# A nanobody against a bacterial HicB-like antitoxin domain

Target, a bacterial HicB-like antitoxin domain-containing protein: MKYYLSLPWRLEIVPDPDEGGYAAYYPELPGCVTVGETMESAAVNAEDAKRAWLEAALEDGGPIAEP

Starting nanobody, numbered sequentially rather than by an antibody scheme: QVQLQESGGGLVMTGGSLRLSCAVSGRTDSVKSAAWFRQAPGKEREFVSGMIFIIDRTYSADSVKDRFTISRDKTKNTVYLQMNSLKPEDTAVYYCAATNRLTSGPITGDSQYDYWGQGTQVTVSS

Predicted structure:
């Protein structure tokens, strides 16, 4: 787990056109998406989403494509 | 509270094209992502293509990524799967799936989706 968390995953943050606020996602982690009212809170929530995504993928036995 | 209805399946020749439709009804404004899965006889259900609406991004399995395209018409509340260059190995029942949650697991996992259609048969003949 620590190894994958240390990799330079790209985070993208975009405005949410439907509900306002922001969506944050990692293009290299398909399905790793979260939201926040501000860009800052979306980025904070993205760290939790990244950890959860990697845990789920590792439980499936990998492999995980690296950035 | 969300209902999915697939249509557009049928018999098609190798090399042909087919467009599947998934009509989304109920609380359609709550749907956050949709995907297509397929299941051939004697095989496990597998991910084909998926879309996350809020970031307008699509993902496809390697076996179909150059041939199949998922898309959405928000005004019609419909998700499509355009299937080109069809092969006999594409023969399967195709399922539309959707969720009203943003999830942090891989988009390929069927556990990520709460709502499922009944499936539509696609048969590709030689």
């Amino acid at each position: 787990m620590k190894y994958y968390l240390s990799l330079p995953w790209r985070l993208e943050i975009v405005p949410d056109p439907d509900e306002g606020g922001y969506a944050a996602y990692y293009p290299e982690l398909p399905g790793c998406v979260t939201v926040g009212e501000t860009m800052e809170s979306a980025a904070v929530n993205a760290e939790d989403a990244k950890r959860a995504w990697l845990e789920a993928a590792l439980e499936d036995g990998g492999p995980i494509a690296e950035p | 509270q969300v209902q999915l209805q697939e249509s557009g399946g049928g018999l098609v020749m190798t090399g042909g094209s087919l467009r599947l439709s998934c009509a989304v009804s109920g609380r359609t404004d709550s749907v956050k992502s949709a995907a297509w899965f397929r299941q051939a006889p004697g095989k496990e259900r597998e991910f084909v293509s998926g879309m996350i609406f809020i970031i307008d991004r699509t993902y496809s399995a390697d076996s179909v990524k150059d041939r199949f395209t998922i898309s959405r018409d928000k005004t019609k509340n419909t998700v499509y799967l355009q299937m080109n260059s069809l092969k006999p190995e594409d023969t399967a029942v195709y399922y539309c799936a959707a969720t009203n949650r943003l999830t942090s697991g891989p988009i390929t996992g069927d556990s990520q989706y709460d709502y499922w259609g009944q499936g539509t048969q696609v048969t590709v003949s030689s």

## The site

The target offered strands bearing A23, Y25, V33 and V35, a loop at P30 and G31, and a helix bearing A49, W53 and A57. The binder's CDR2 lay on the strands and loop, while CDR3 reached across to the helix. Binder K32 and framework K74 formed salt bridges with target E19 and D18, respectively.

All structures and effects on binding here came from computation, not experiment. Each design was built on the baseline, the best sequence up to that point, and compared with it.

## The strands and the P30 loop

The first design combined I54L and I107K. Binder I54 had rested on target D16 and A23, and I107 had lain against target P30, sharing a backbone hydrogen bond with it. The design was predicted to underperform the baseline by a wide margin. No reliable pose emerged, so altered shape at 54 could not be separated from added charge at 107.

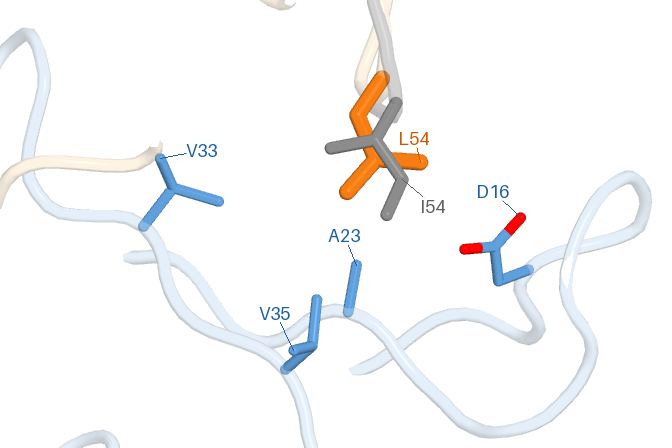
I54L near D16, A23, V33 and V35, with the old side chain gray, the new one orange and target residues blue. The close-ups each come from a single predicted structure, whose polar contacts are dashed; the discussion ignores those that don't recur across predictions.

I54W and I107E replaced the same isoleucines with a large ring and an acid. The pair was classed as strongly affinity-reducing in prediction, and the binder could not be placed with confidence. Tryptophan may have crowded the strands, and a charge may have been ill suited to the nonpolar ring of target P30.

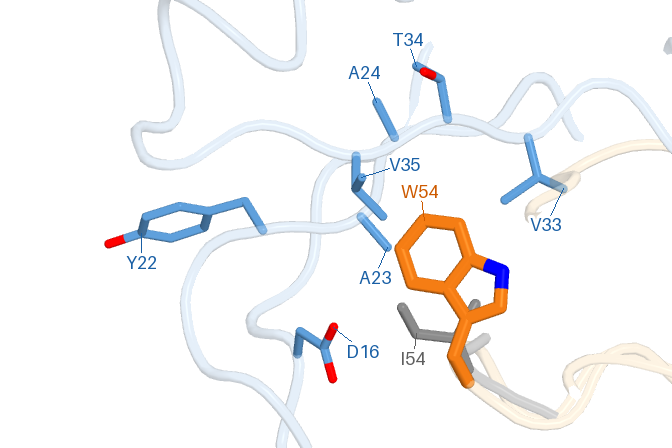
I54W near target D16, A23 and V33, overlaid on the earlier pose.

L102M and I107H changed the CDR3 contacts with target V35 and P30, respectively. Carrying them, the nanobody was probably a weaker binder than the baseline. M102 spread over target V33, T34 and V35, while H107 touched P30 and G31 and hydrogen-bonded to the P30 backbone. The wider contact did not explain the decline.

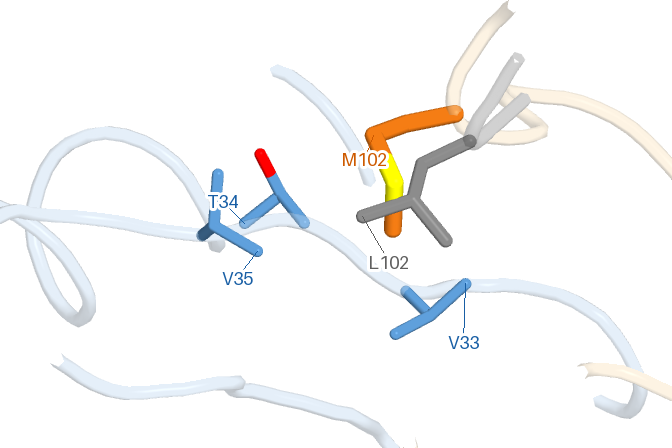
L102M beside target V33, T34 and V35.

## CDR3 at the helix, CDR2 on the strands

S104A and G105A came next. Binder S104 had touched target A49 and made a backbone hydrogen bond with W53, while G105 only grazed P30, G31 and W53. Once both alanines were in, predicted affinity was higher, and this design became the baseline. A104 kept the serine's contacts, A105 also brushed target C32, and L102 lost V35. Dropping a hydroxyl beside a nonpolar surface may have helped, as may replacing a flexible glycine.

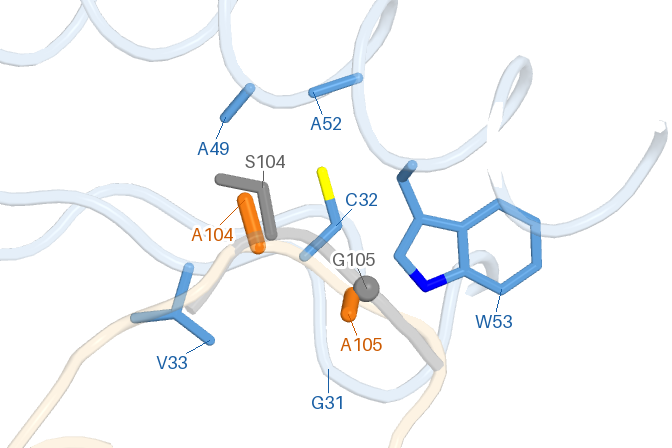
S104A and G105A among target G31, C32, A49 and W53.

A105G removed the methyl that skimmed the target's P30 loop and W53, and T108I changed a residue with no lasting target contact. This design fell short of the baseline in prediction. G105 grazed target A56 instead of C32, I108 stayed unengaged, and L102 picked up T34 and V35. The result fitted a benefit from alanine at 105, although T108I could also have been responsible.

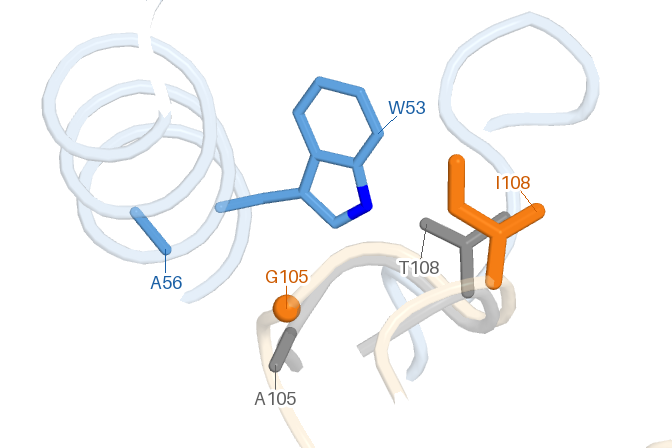
A105G and T108I, with target W53 and A56.

I55T and Y59T altered CDR2, where I55 had lain on target Y25 and V33, and Y59 on P30. The computed effect was a large reduction in affinity, with no trustworthy pose. Two smaller, polar threonines probably covered these largely nonpolar surfaces poorly.

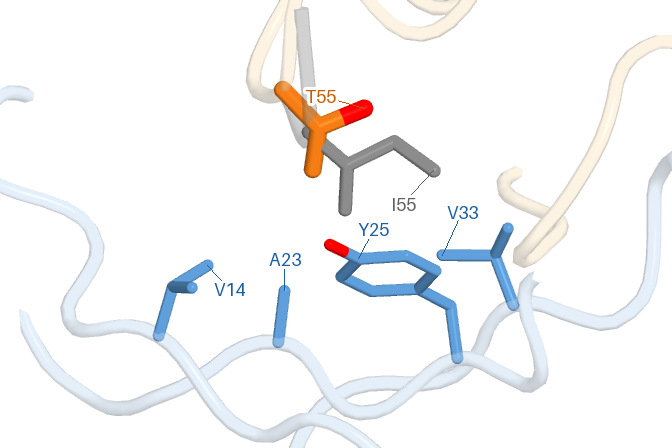
I55T near target Y25 and V33, overlaid on the earlier pose.

T99V and G109L changed two CDR3 residues, neither in steady contact with the target. With them, the nanobody was expected to bind more strongly, and this design became the baseline. V99 remained off the interface, but L109 packed against target D60, and L102 settled on V33 and T34. Leucine plausibly extended the covered surface along the helix, though valine may have contributed by supporting the loop.

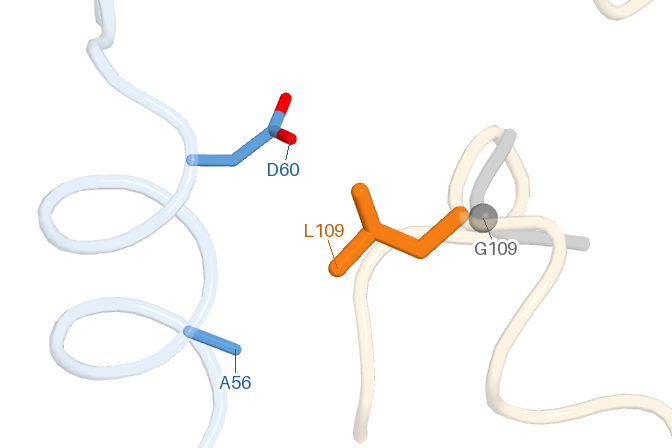
G109L beside target A56 and D60.

## The interface rim and the P30 loop

D29S in CDR1 and Q112V in CDR3 also replaced residues that made no consistent contact. Once they were in the sequence, modelled affinity was lower. Neither new residue engaged the target, so the contacts offered no explanation.

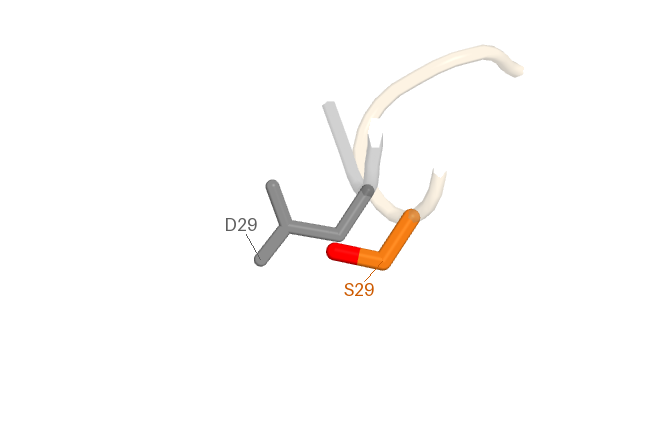
D29S, with no target residue close enough to be drawn.

I52V shortened a binder side chain resting on target G31 and V33, while I107F put a ring at the P30 contact. The design was predicted to perform far below the baseline and gave no dependable pose. Both replacements were hydrophobic, suggesting that shape mattered at one or both positions.

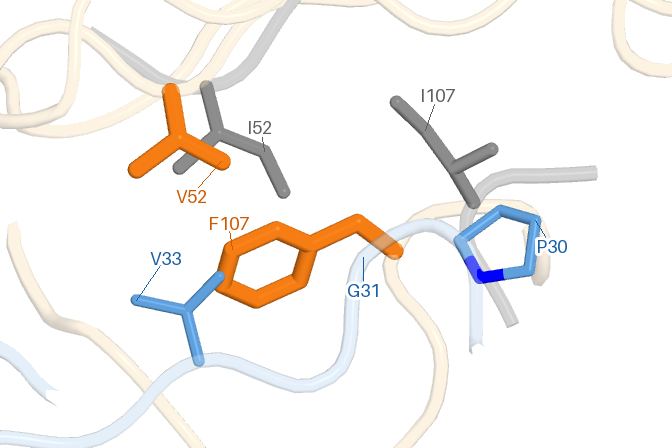
I52V and I107F near target P30, G31 and V33.

## The helix around W53

P106S and L109F changed the binder proline lying on target W53 and A57 and the leucine on D60. The prediction classed this mutant as sharply affinity-reducing. S106 retained W53 but lost A57, while F109 still touched D60. Losing proline's packing and backbone restraint was a plausible cause, though phenylalanine may have shared the blame.

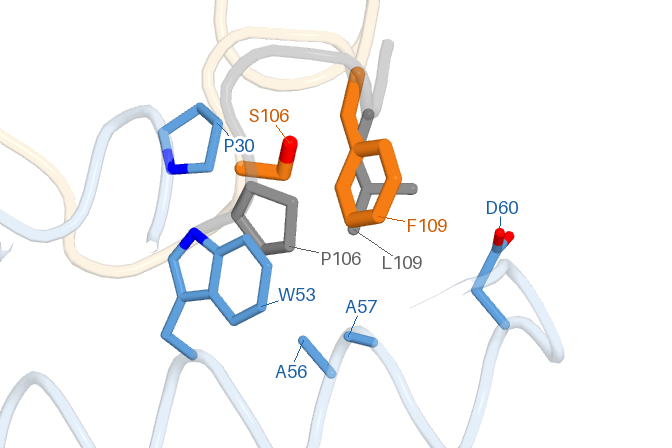
P106S and L109F against target W53, A57 and D60.

P106L and L109M placed flexible hydrophobic side chains at those same helix contacts. Carrying them, the nanobody was likely a much weaker binder, and its placement was uncertain. Leucine's nonpolar bulk may have been no substitute for proline's compact ring.

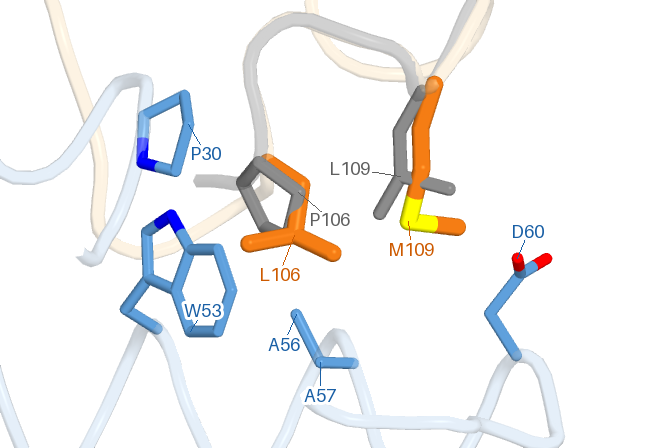
P106L and L109M near target W53, A57 and D60, overlaid on the earlier pose.

P106Y and I107G enlarged the residue on target W53 and A57 and removed the side chain on P30. With both in place, predicted affinity was far lower, and no convincing pose was found. Exchanging proline and gaining a glycine could have loosened the loop, while tyrosine may have crowded the helix.

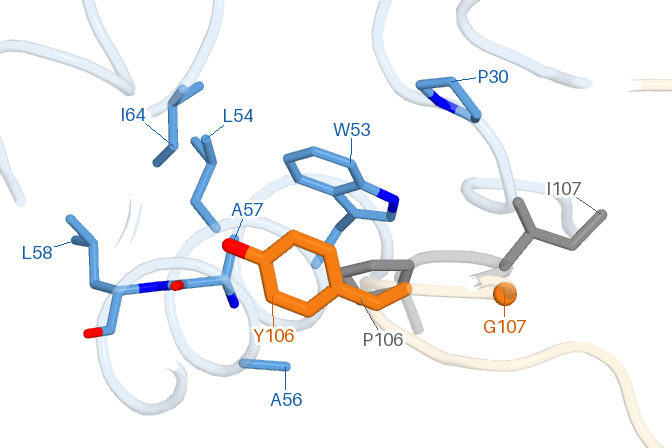
P106Y and I107G near target P30, W53 and A57, overlaid on the earlier pose.

## The strands and their flanking loops

L102F was paired with P106A. The leucine had touched target V33 and T34, and the proline W53 and A57. The design greatly underperformed the baseline in prediction. F102 lay on V33 and V35, and A106 merely brushed P30 and W53. Binder I55 also lost target V33, and L109 lost D60, suggesting that the disturbance spread across the interface.

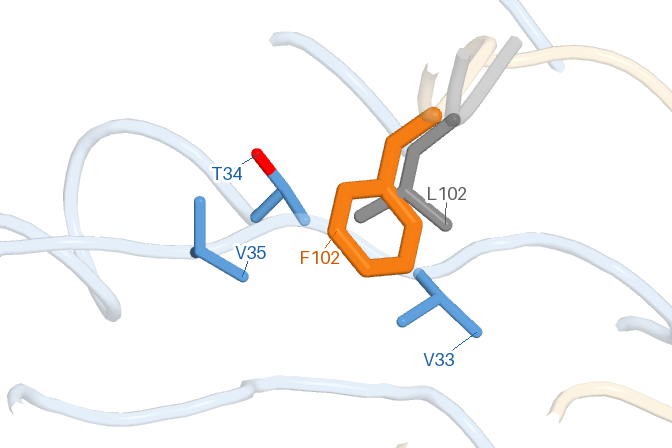
L102F beside target V33, T34 and V35.

K32S removed the binder lysine paired with target E19, and Y59N replaced the ring on P30. The mutant was computed to be affinity-reducing. S32 had no steady partner, N59 still touched P30, and L102 traded target V33 for V35. The missing salt bridge was a plausible cost, but its effect was not isolated.

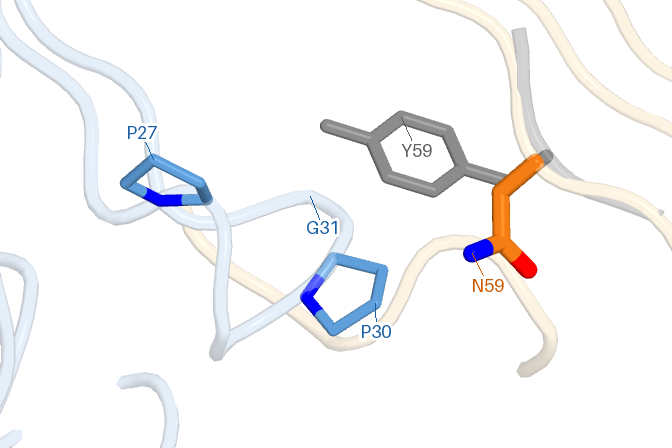
Y59N near target P27, P30 and G31.

L102W and A104I added bulk where the binder met target V33 and T34, and A49, respectively. Carrying both, it was probably a far weaker binder than the baseline. W102 touched V33 and V35, while I104 reached A49 and A52 and made a backbone hydrogen bond with W53. Binder T103 gained a backbone hydrogen bond with target V33, but I55 lost that residue. The extra bulk may have compromised the neighbouring CDR2 fit.

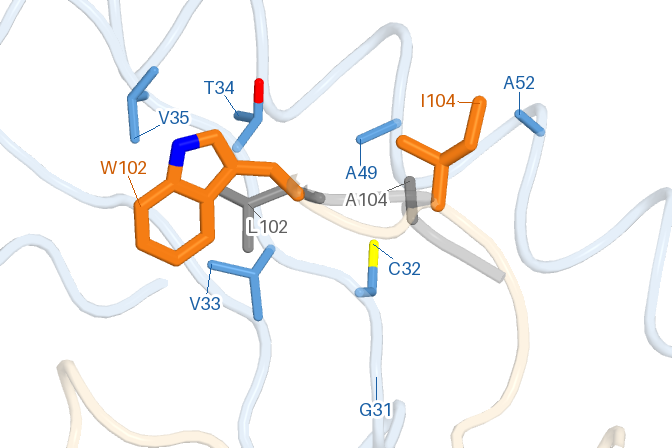
L102W and A104I among target V33, V35, A49 and A52.

I54F changed the contact with target D16 and A23, and L102I the one with V33 and T34. Once both were in, expected affinity was much lower. F54 kept only A23, whereas I102 added V35. Together with the leucine and tryptophan designs, this suggested that position 54 suited isoleucine's particular shape, though it was never changed alone.

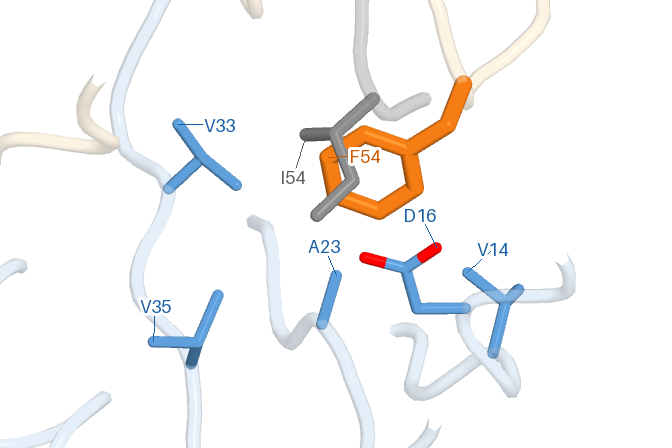
I54F near target D16, A23 and V33.

Y59F and I107L were conservative mutations of two binder residues on target P30. The design was predicted to fall far below the baseline, and the pose shifted. F59 touched P30 and G31, while L107 moved onto G31 and V33, its backbone hydrogen bond now going to G31. Binder A104 and P106 gained target D48 and A52, respectively, but I52 lost G31, I55 lost V33 and K74 lost its salt bridge to D18. Isoleucine's branching or tyrosine's hydroxyl may have helped hold the original alignment.

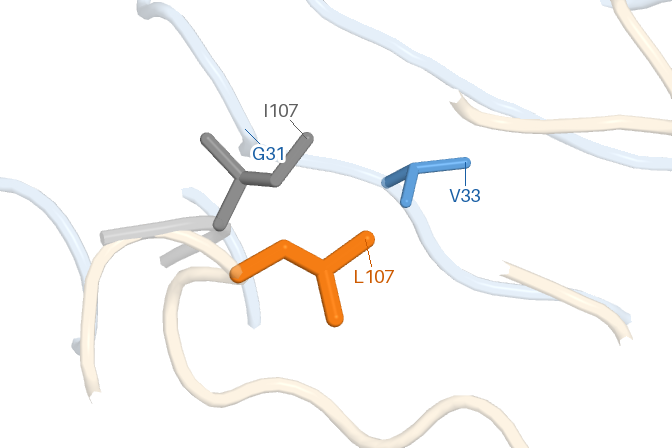
I107L near target G31 and V33, with the old binder overlaid on the new pose.

## The resulting interface

The best design overall carried T99V, S104A, G105A and G109L: QVQLQESGGGLVMTGGSLRLSCAVSGRTDSVKSAAWFRQAPGKEREFVSGMIFIIDRTYSADSVKDRFTISRDKTKNTVYLQMNSLKPEDTAVYYCAAVNRLTAAPITLDSQYDYWGQGTQVTVSS

It was predicted to bind far better than the starting nanobody, with moderate confidence in the modelled interface. Binder R57, though unmutated, now added a salt bridge with target E12 and a hydrogen bond to Y25.

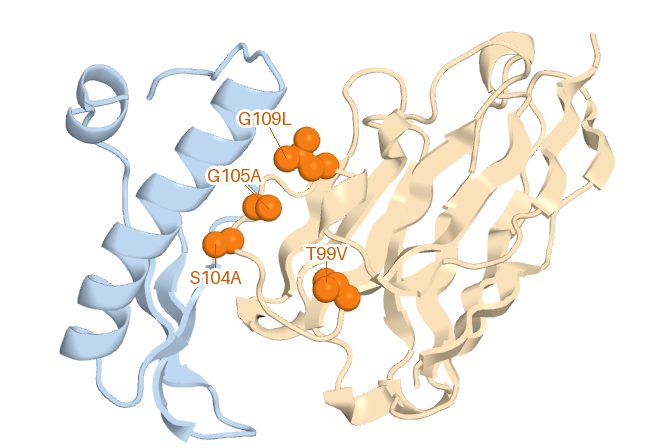
The final complex, with the target pale blue, the binder pale orange and the mutated side chains as orange spheres.

## What the predictions favored

Mutations always came in pairs, so preferences at single positions remained inferences. The predictions favored a closely fitted hydrophobic core: binder I52, I54 and I55 over target G31, A23, Y25 and V33, L102 on V33 and T34, and Y59 and I107 on P30. Along the target helix, they favored small alanines at binder 104 and 105, proline at 106 against W53 and A57, and leucine at 109 reaching D60, accompanied by V99 off the interface. Basic binder residues K32, K74 and R57 complemented the target's acidic E19, D18 and E12.

The predictions disfavored designs that replaced I54, L102, P106 or I107, even with similar residues, or that put small polar side chains at 55 or 59. Added bulk and extra contacts were unreliable guides. The favored design kept the existing core and salt bridges and made modest nonpolar changes in CDR3.